# Side-chain recognition between a minibinder and an N-acetyltransferase domain

The target is an N-acetyltransferase domain-containing protein from Dictyobacter.

Target sequence: MPDLIFSPLDAEEYSRYQDWFHDPELSRRINYPDTVWFNYITTSPHVYTWMIYADVGPLGVIQFEKDHGRACFSIAVNPRLRGQGYGKLMMRAFLNRPEVQEVACLHAGVEYDNQPSMRCLQAVGFTMLNPVPDEHGFIEFIYTANAAPPGASQTEAYTA

Starting binder sequence: MKTYVIYRRPSTGKRFAMEVDENGDLYINYKLSQLYIQYLLDNVPKVPDDESDDDDVEVLATVQF

Backbone model:
Amino acid sequence: MPDLIFSPLDAEEYSRYQDWFHDPELSRRINYPDTVWFNYITTSPHVYTWMIYADVGPLGVIQFEKDHGRACFSIAVNPRLRGQGYGKLMMRAFLNRPEVQEVACLHAGVEYDNQPSMRCLQAVGFTMLNPVPDEHGFIEFIYTANAAPPGASQTEAYTA
Amino acid sequence: MKTYVIYRRPSTGKRFAMEVDENGDLYINYKLSQLYIQYLLDNVPKVPDDESDDDDVEVLATVQF
């Protein structure tokens, strides 16, 4: 419903993002965004990292990566806005971006104890590939970019 | 300072990283993408290591930054 602004994560947004990592839950789920990581996201042409804004301010950060027909992403919700449906809002806008729609499939791994993230992904159209966590505690979810036709032509992209 | 020991699993060809936590324990950081791990291998100075291969993993490098 509200228009969201996807702003590439520059130095100002980077500093703001680092401040969120005083939150223990975010720090447990997402690697700290140190300077090596910032150099990676700003110099790698197939990596898209955005801070996403609405009227209430920054909602979160999404990092999206494409590698030879593979695509993966991570999402961090602003800790002050957690539990208010903003993860779902950001995911819907993210899935509609041109950069995302050019890949056939997205994969996401979610830790077995992260039920809010699993509910969020399923609400926006991801499906669980295997309900049993892998040897590292991750459950894999998949999204098909044009999710409409069950008998569609075979998908051209894959993710890890 | 952060230290990763980067490994490759021969059966899949995928890479993963072991990092030292605040207690000195090693753990696998599965939140690193394959692209980022490759970036670390290509762009971050490697340190000498005394890690050796295991039956199911191949040590590629140790990096610190």
């Amino acid at each position: 419903m509200p228009d969201l602004i996807f702003s590439p994560l520059d130095a100002e947004e980077y500093s703001r993002y680092q401040d969120w990592f005083h939150d223990p839950e975010l720090s447990r789920r997402i690697n700290y965004p140190d300077t090596v990581w910032f150099n990676y996201i700003t110099t790698s042409p197939h990596v898209y990292t955005w801070m996403i804004y609405a009227d209430v301010g920054p909602l979160g950060v999404i990092q999206f990566e494409k590698d030879h027909g593979r695509a993966c992403f991570s999402i961090a919700v602003n800790p002050r806005l957690r539990g208010q449906g903003y993860g779902k809002l950001m995911m819907r806008a993210f899935l509609n971006r041109p950069e995302v729609q050019e890949v056939a499939c997205l994969h996401a791994g979610v830790e077995y104890d992260n039920q809010p993230s699993m509910r969020c992904l399923q609400a926006v159209g991801f499906t669980m590939l295997n309900p049993v966590p892998d040897e590292h505690g991750f459950i894999e979810f998949i999204y098909t970019a044009n999710a409409a036709p069950p008998g569609a032509s075979q998908t051209e992209a894959y993710t890890a | 300072m952060k230290t990763y020991v980067i490994y490759r699993r021969p059966s899949t060809g995928k890479r993963f990283a072991m990092e030292v936590d605040e207690n000195g324990d090693l753990y696998i950081n599965y939140k690193l993408s394959q692209l980022y791990i490759q970036y670390l291998l290509d762009n971050v100075p490697k340190v000498p290591d005394d890690e050796s291969d295991d039956d199911d993993v191949e040590v590629l490098a140790t990096v610190q930054f």

All structures and effects described here are predictions from a structural model, and none has been verified by measurement.

## The central loop and its surroundings

If K2L/S33T/L35A is made in the starting binder, it is predicted to bind the target about equally well. On the first strand, L2 gives up a salt bridge to target D34, and in the helix, A35 no longer rests against target D67. Loop residue T33 keeps the serine's hydrogen bond to target E65 and adds packing against E65 and C72, so gains and losses may cancel. The starting design remains the reference, the best design so far, on which each candidate is built.

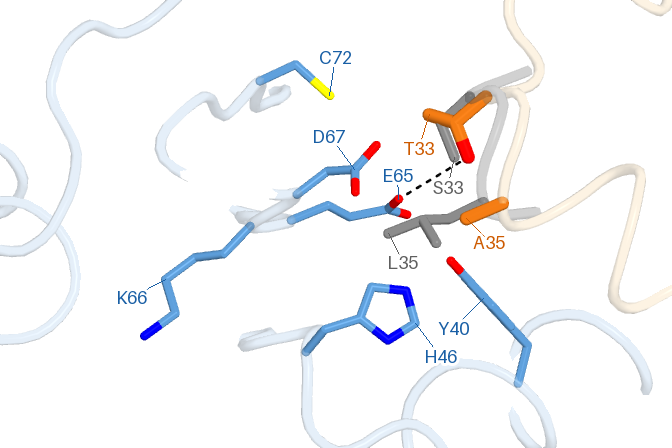
S33T and L35A near target Y40, E65, D67 and C72, with old side chains gray, new ones orange and target residues blue. Throughout, dashed lines are the polar contacts of just the one model drawn; the text goes by what most predictions agree on, which may be fewer bonds.

On this prediction, K31T would make binding essentially no different. The loop lysine lies against target R29, whereas the shorter threonine hydrogen-bonds to target N31. The exchange appears even, and K31 stays.

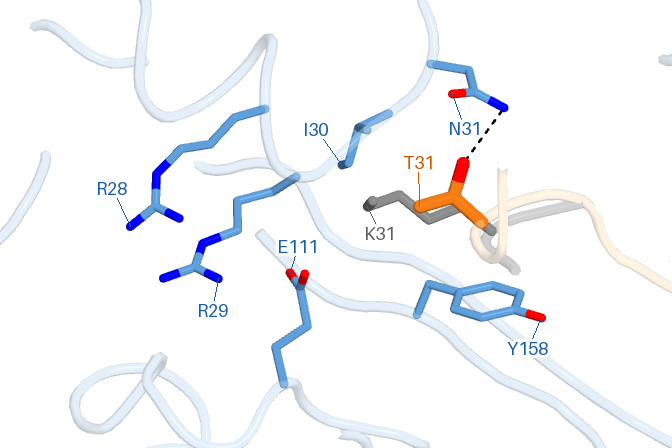
K31T beside target R29 and N31.

It seems from the model that R9K/L40A is highly unfavorable to binding, and the pair is dropped. In the reference, strand residue R9 forms a salt bridge with target E135, while helix residue L40 only grazes target V36. The candidate cannot be placed reliably on the target. Lysine may lack arginine's reach, or alanine may undermine the binder's fold, but the two effects cannot be separated.

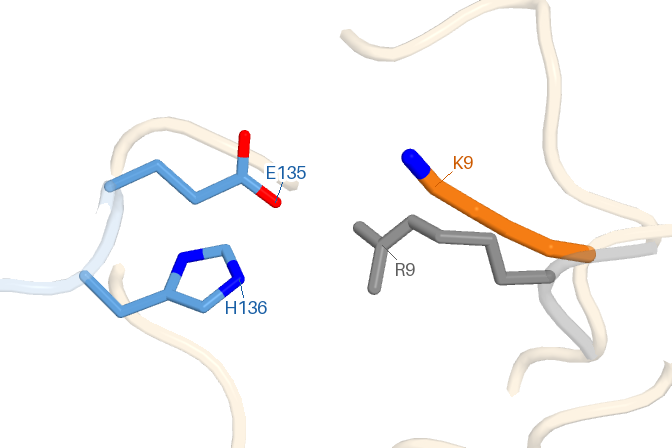
R9K, superimposed on the reference pose, near target E135 and H136.

With N29F, the binder is expected to bind better. This loop position trades a hydrogen bond to target N31 for packing against target H136 and F138, whose rings plausibly suit an aromatic partner. The pose shifts: binder F16 meets H136, binder Y30 leaves H136 and hydrogen-bonds to the backbone of target S27, and binder K31 moves off target R29. This candidate becomes the reference.

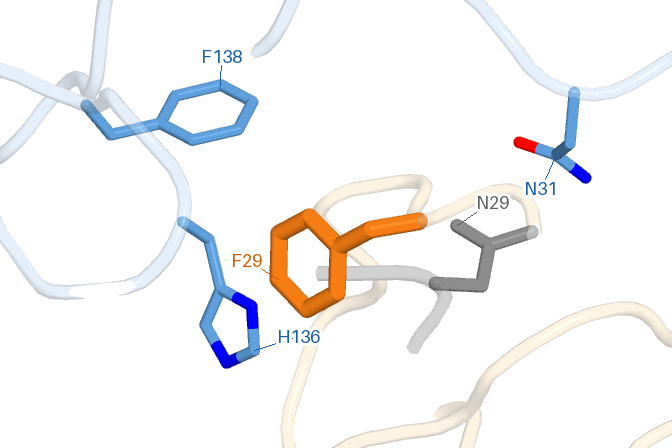
N29F among target N31, H136 and F138.

By the model's account, K31F/L35F would make binding weaker. Binder K31 now lies against target G109 and F138, and its replacement meets F138 and Y158. In the helix, F35 spreads beyond the leucine's partner, target D67, to H46, E65, R70 and C72. That surface is largely polar and may gain little from a nonpolar cover, although either edit could be responsible. Neither is kept.

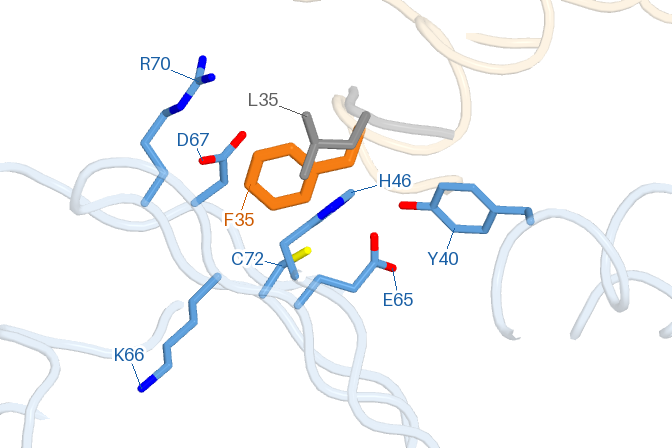
L35F near target H46, E65, D67, R70 and C72.

## The helix face

K2Y/S33R/Y39M, when modelled in the reference, appears very unfavorable to binding. The edits replace the binder's partners for target D34, E65 and Y40 all at once, and no dependable pose emerges. A long arginine may fit poorly where a small serine bonded to E65, but no edit can be singled out. The reference stands.

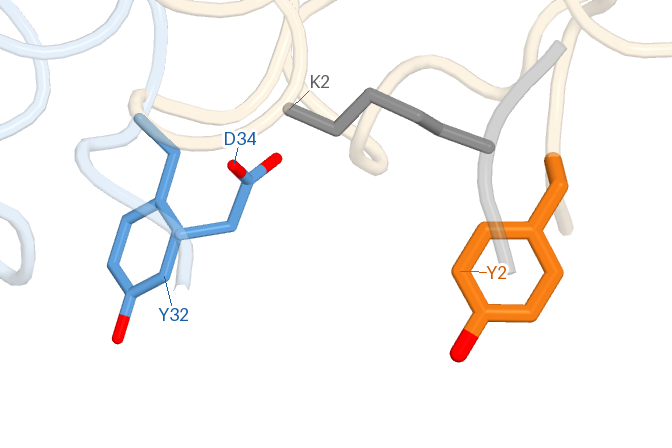
K2Y, superimposed on the reference pose, near target Y32 and D34.

If L35Y is made, the binder is predicted to bind about as well as before. The tyrosine keeps the packing against target D67, adds a hydrogen bond to it and reaches target H46. These gains may only repay the cost of removing water from polar groups. L35 stays.

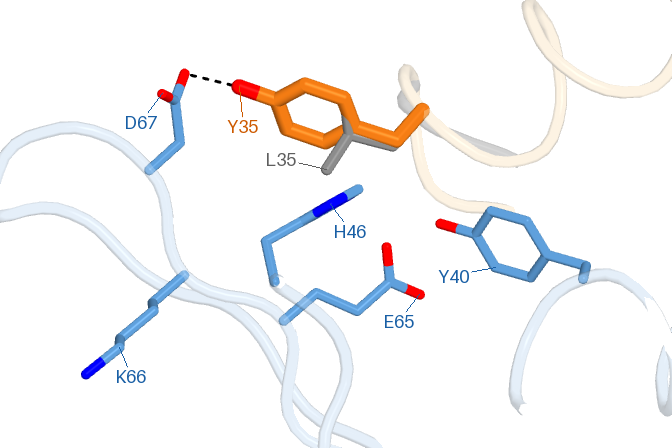
L35Y beside target H46, E65 and D67.

On this prediction, K2L/Y36E would make binding far weaker, and both edits are discarded. Helix residue Y36 lies against target W37 and Y40. Glutamate loses W37 and brings a negative charge close to target E65, while binder Y30 loses its hold on target S27, R29 and I30. K2L again removes the bridge to target D34, but it was tolerated in the first candidate, making Y36E the likelier cause.

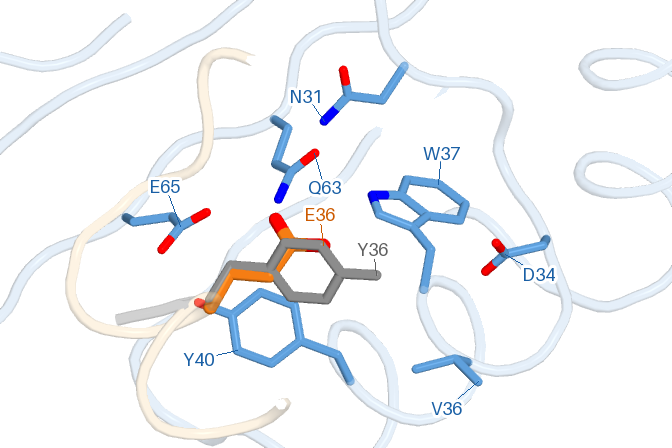
Y36E among target W37, Y40 and E65.

It seems that Y36F is unfavorable to predicted binding. Phenylalanine preserves both the packing against target W37 and Y40 and the backbone hydrogen bond to Y40, and binder Y7 gains a hydrogen bond to target H136. The hydroxyl apparently matters, though the contacts do not show why. Y36 is retained.

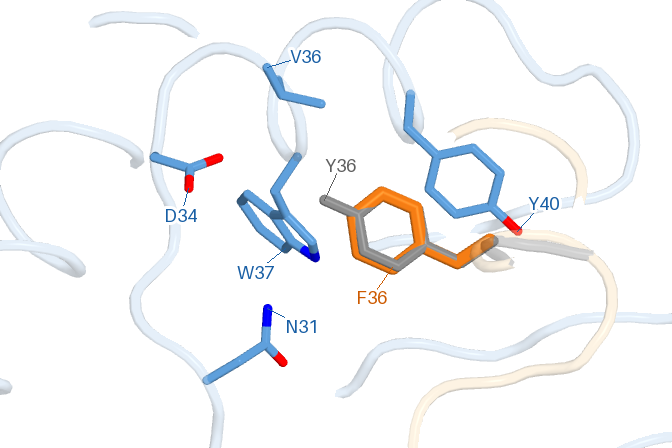
Y36F near target D34, W37 and Y40.

## Aromatic positions in the loop and helix

With D25N/F29N, the binder is expected to bind worse. Loop position 25 has no lasting target contact in either form. N29 abandons target H136 and F138 for its former hydrogen bond to target N31, and as the pose shifts, binder R9 loses target E135 and binder F16 loses H136. This mirrors the gain from N29F and points to the missing ring. The reference keeps D25 and F29.

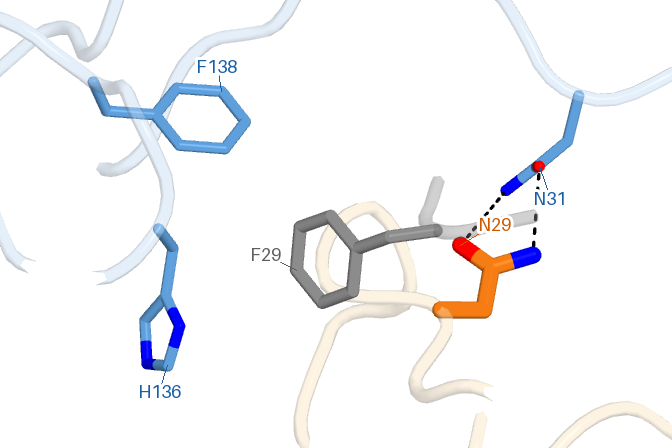
F29N among target N31, H136 and F138.

As modelled, Y30F would leave binding much the same. The loop residue loses its hydrogen bond to the backbone of target S27, but still lies along target R29, I30 and N31 and now reaches R28. Here the ring seems to matter more than the hydroxyl. The edit is not adopted.

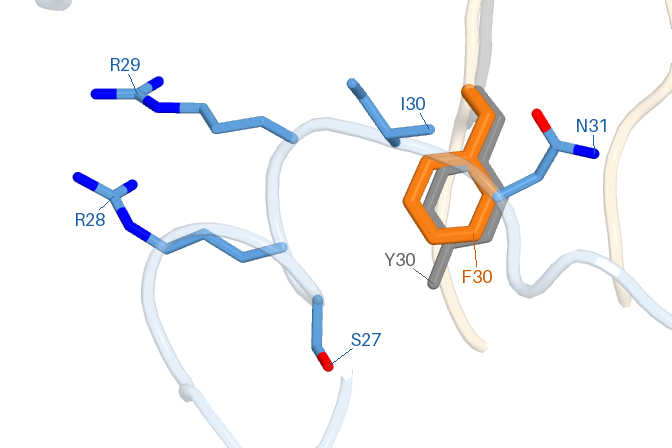
Y30F alongside target S27 through N31.

Y27K/Y39F, when placed in the reference, appears favorable to predicted binding, and both edits are carried forward. Helix residue F39 keeps the contact with target Y40 and adds target N39. Loop position 27 holds no persistent contact before or after, but binder K31 gains a salt bridge to target D134. Extra positive charge might suit this acidic region, though neither edit is tested alone.

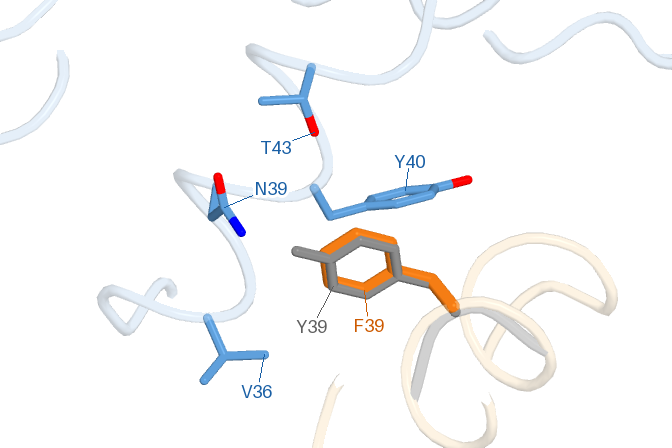
Y39F near target V36, N39, Y40 and T43.

If M18E/D25N/F39Y is made, the binder is predicted to bind better, and this candidate becomes the reference. On the second strand, E18 forms a hydrogen bond to target H136, where methionine had no stable partner. Binder N25 still has none, and the restored Y39 keeps target Y40 but releases N39. The carboxylate-histidine pairing is a plausible, though unisolated, source of the gain, and phenylalanine at binder position 39 seems dispensable.

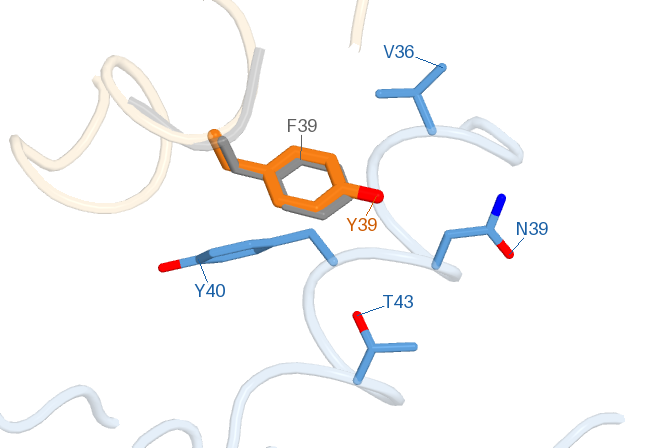
F39Y near target V36, N39, Y40 and T43.

## The strands and helix position 35

On this prediction, E18G/L35Q would make binding weaker. Glycine removes the hydrogen bond to target H136 and generally makes a poor strand residue. Q35 keeps the contact with target D67 and adds hydrogen bonds to target Y40 and E65. The loss at binder position 18 may outweigh these, or glutamine may carry its own cost. Neither edit is kept.

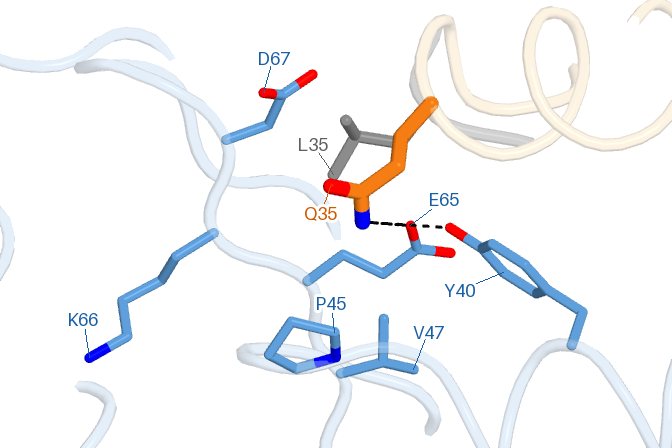
L35Q beside target Y40, E65 and D67.

It seems from the model that Y4D/F16L is strongly unfavorable to binding, and the pair is rejected. In the reference, Y4 on the first strand only brushes target N31, while F16 on the second rests against target H136. The candidate has no trustworthy bound arrangement. Losing the ring beside H136 could hurt, as could placing aspartate in a strand.

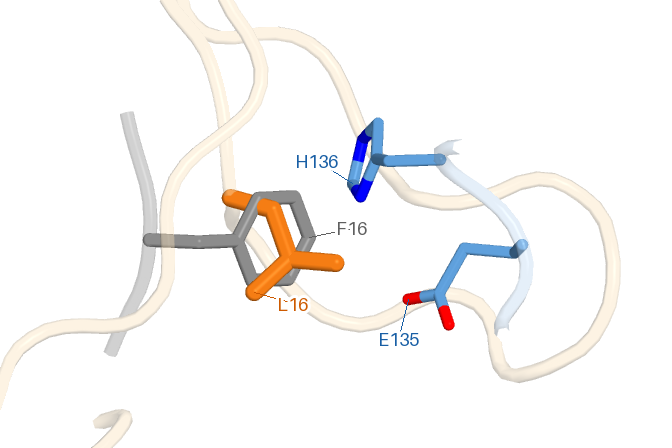
F16L, superimposed on the reference pose, near target E135 and H136.

With R9E, the binder is expected to bind worse. The salt bridge to target E135 gives way to two neighboring negative charges, and binder E18 loses its hydrogen bond to target H136. Repulsion is the natural inference, and R9 stays.

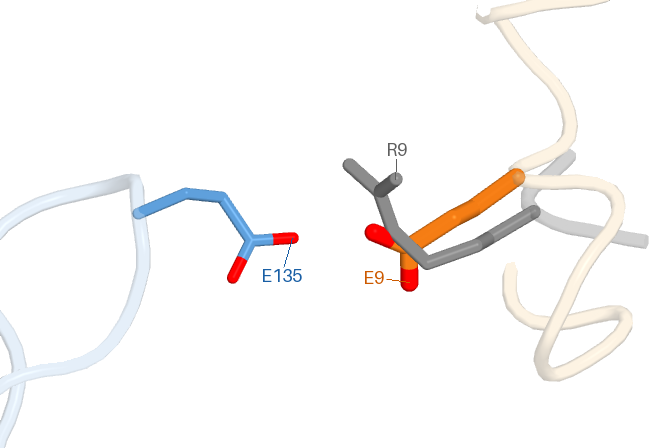
R9E beside target E135.

As computed, R15M/L35Y/D49Y would make little difference to binding. Strand position 15 and loop position 49 make no sustained target contact in either form. Y35 adds target H46 to the leucine's contact with D67, and binder K31 gains a salt bridge to target E140, without evident benefit. The reference is unchanged.

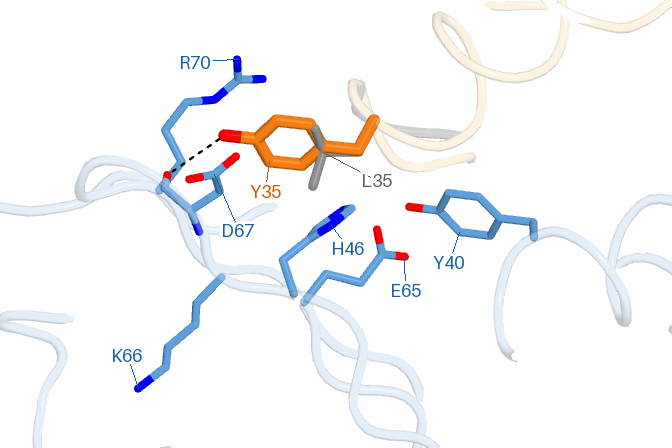
L35Y near target H46, D67 and R70.

L35Y alone, when placed in the current reference, appears inconsequential for predicted binding. It again reaches target H46 and hydrogen-bonds to target D67, while binder I28 meets target R28. The site seems to accommodate tyrosine without preferring it, so L35 remains.

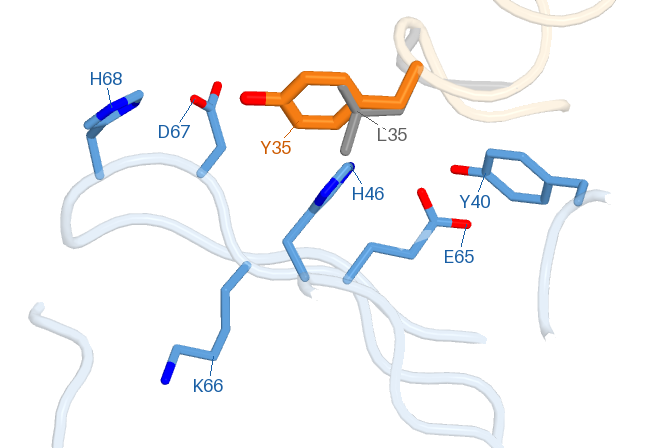
L35Y near target H46, D67 and H68.

## What the target wants from a binder

The best design carries M18E/D25N/Y27K/N29F. Its interface is modelled with confidence, and it is predicted to bind far better than the starting design.

Final binder sequence: MKTYVIYRRPSTGKRFAEEVDENGNLKIFYKLSQLYIQYLLDNVPKVPDDESDDDDVEVLATVQF

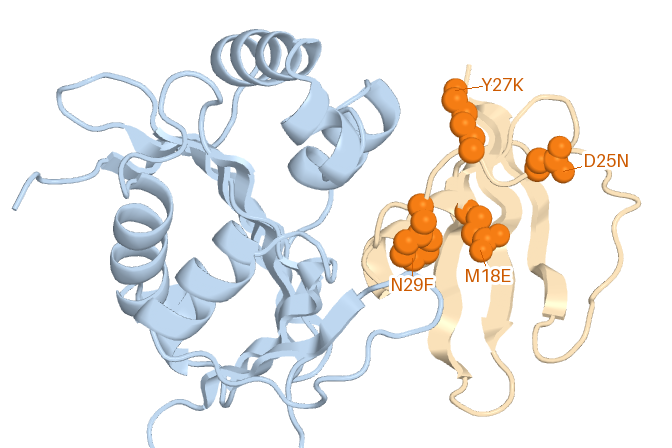
The final complex, with the target pale blue, the binder pale orange and side chains that differ from the start as orange spheres.

The predictions favor an aromatic ring at binder position 29 against target H136 and F138, the only improvement traced to a single edit. Around it, they favor binder R9 opposite target E135 and, on evidence from combined edits, a ring at position 16 and a hydrogen-bonding glutamate at position 18, both meeting H136.

In the binder's helix, they favor tyrosine at position 36 against target W37 and Y40, even over phenylalanine. Binder positions 30 and 39 appear to accept either ring, and position 35 takes leucine or tyrosine. The best design also keeps a small hydroxyl side chain at position 33 for target E65, and lysines at positions 2 and 31 for target D34 and D134, although each lysine was replaceable in an early candidate.

The predictions argue against acidic side chains at binder position 9 and probably 36, where they approach target glutamates, and against giving up the ring at position 29. Additional contacts around target D67 bring no predicted advantage by themselves.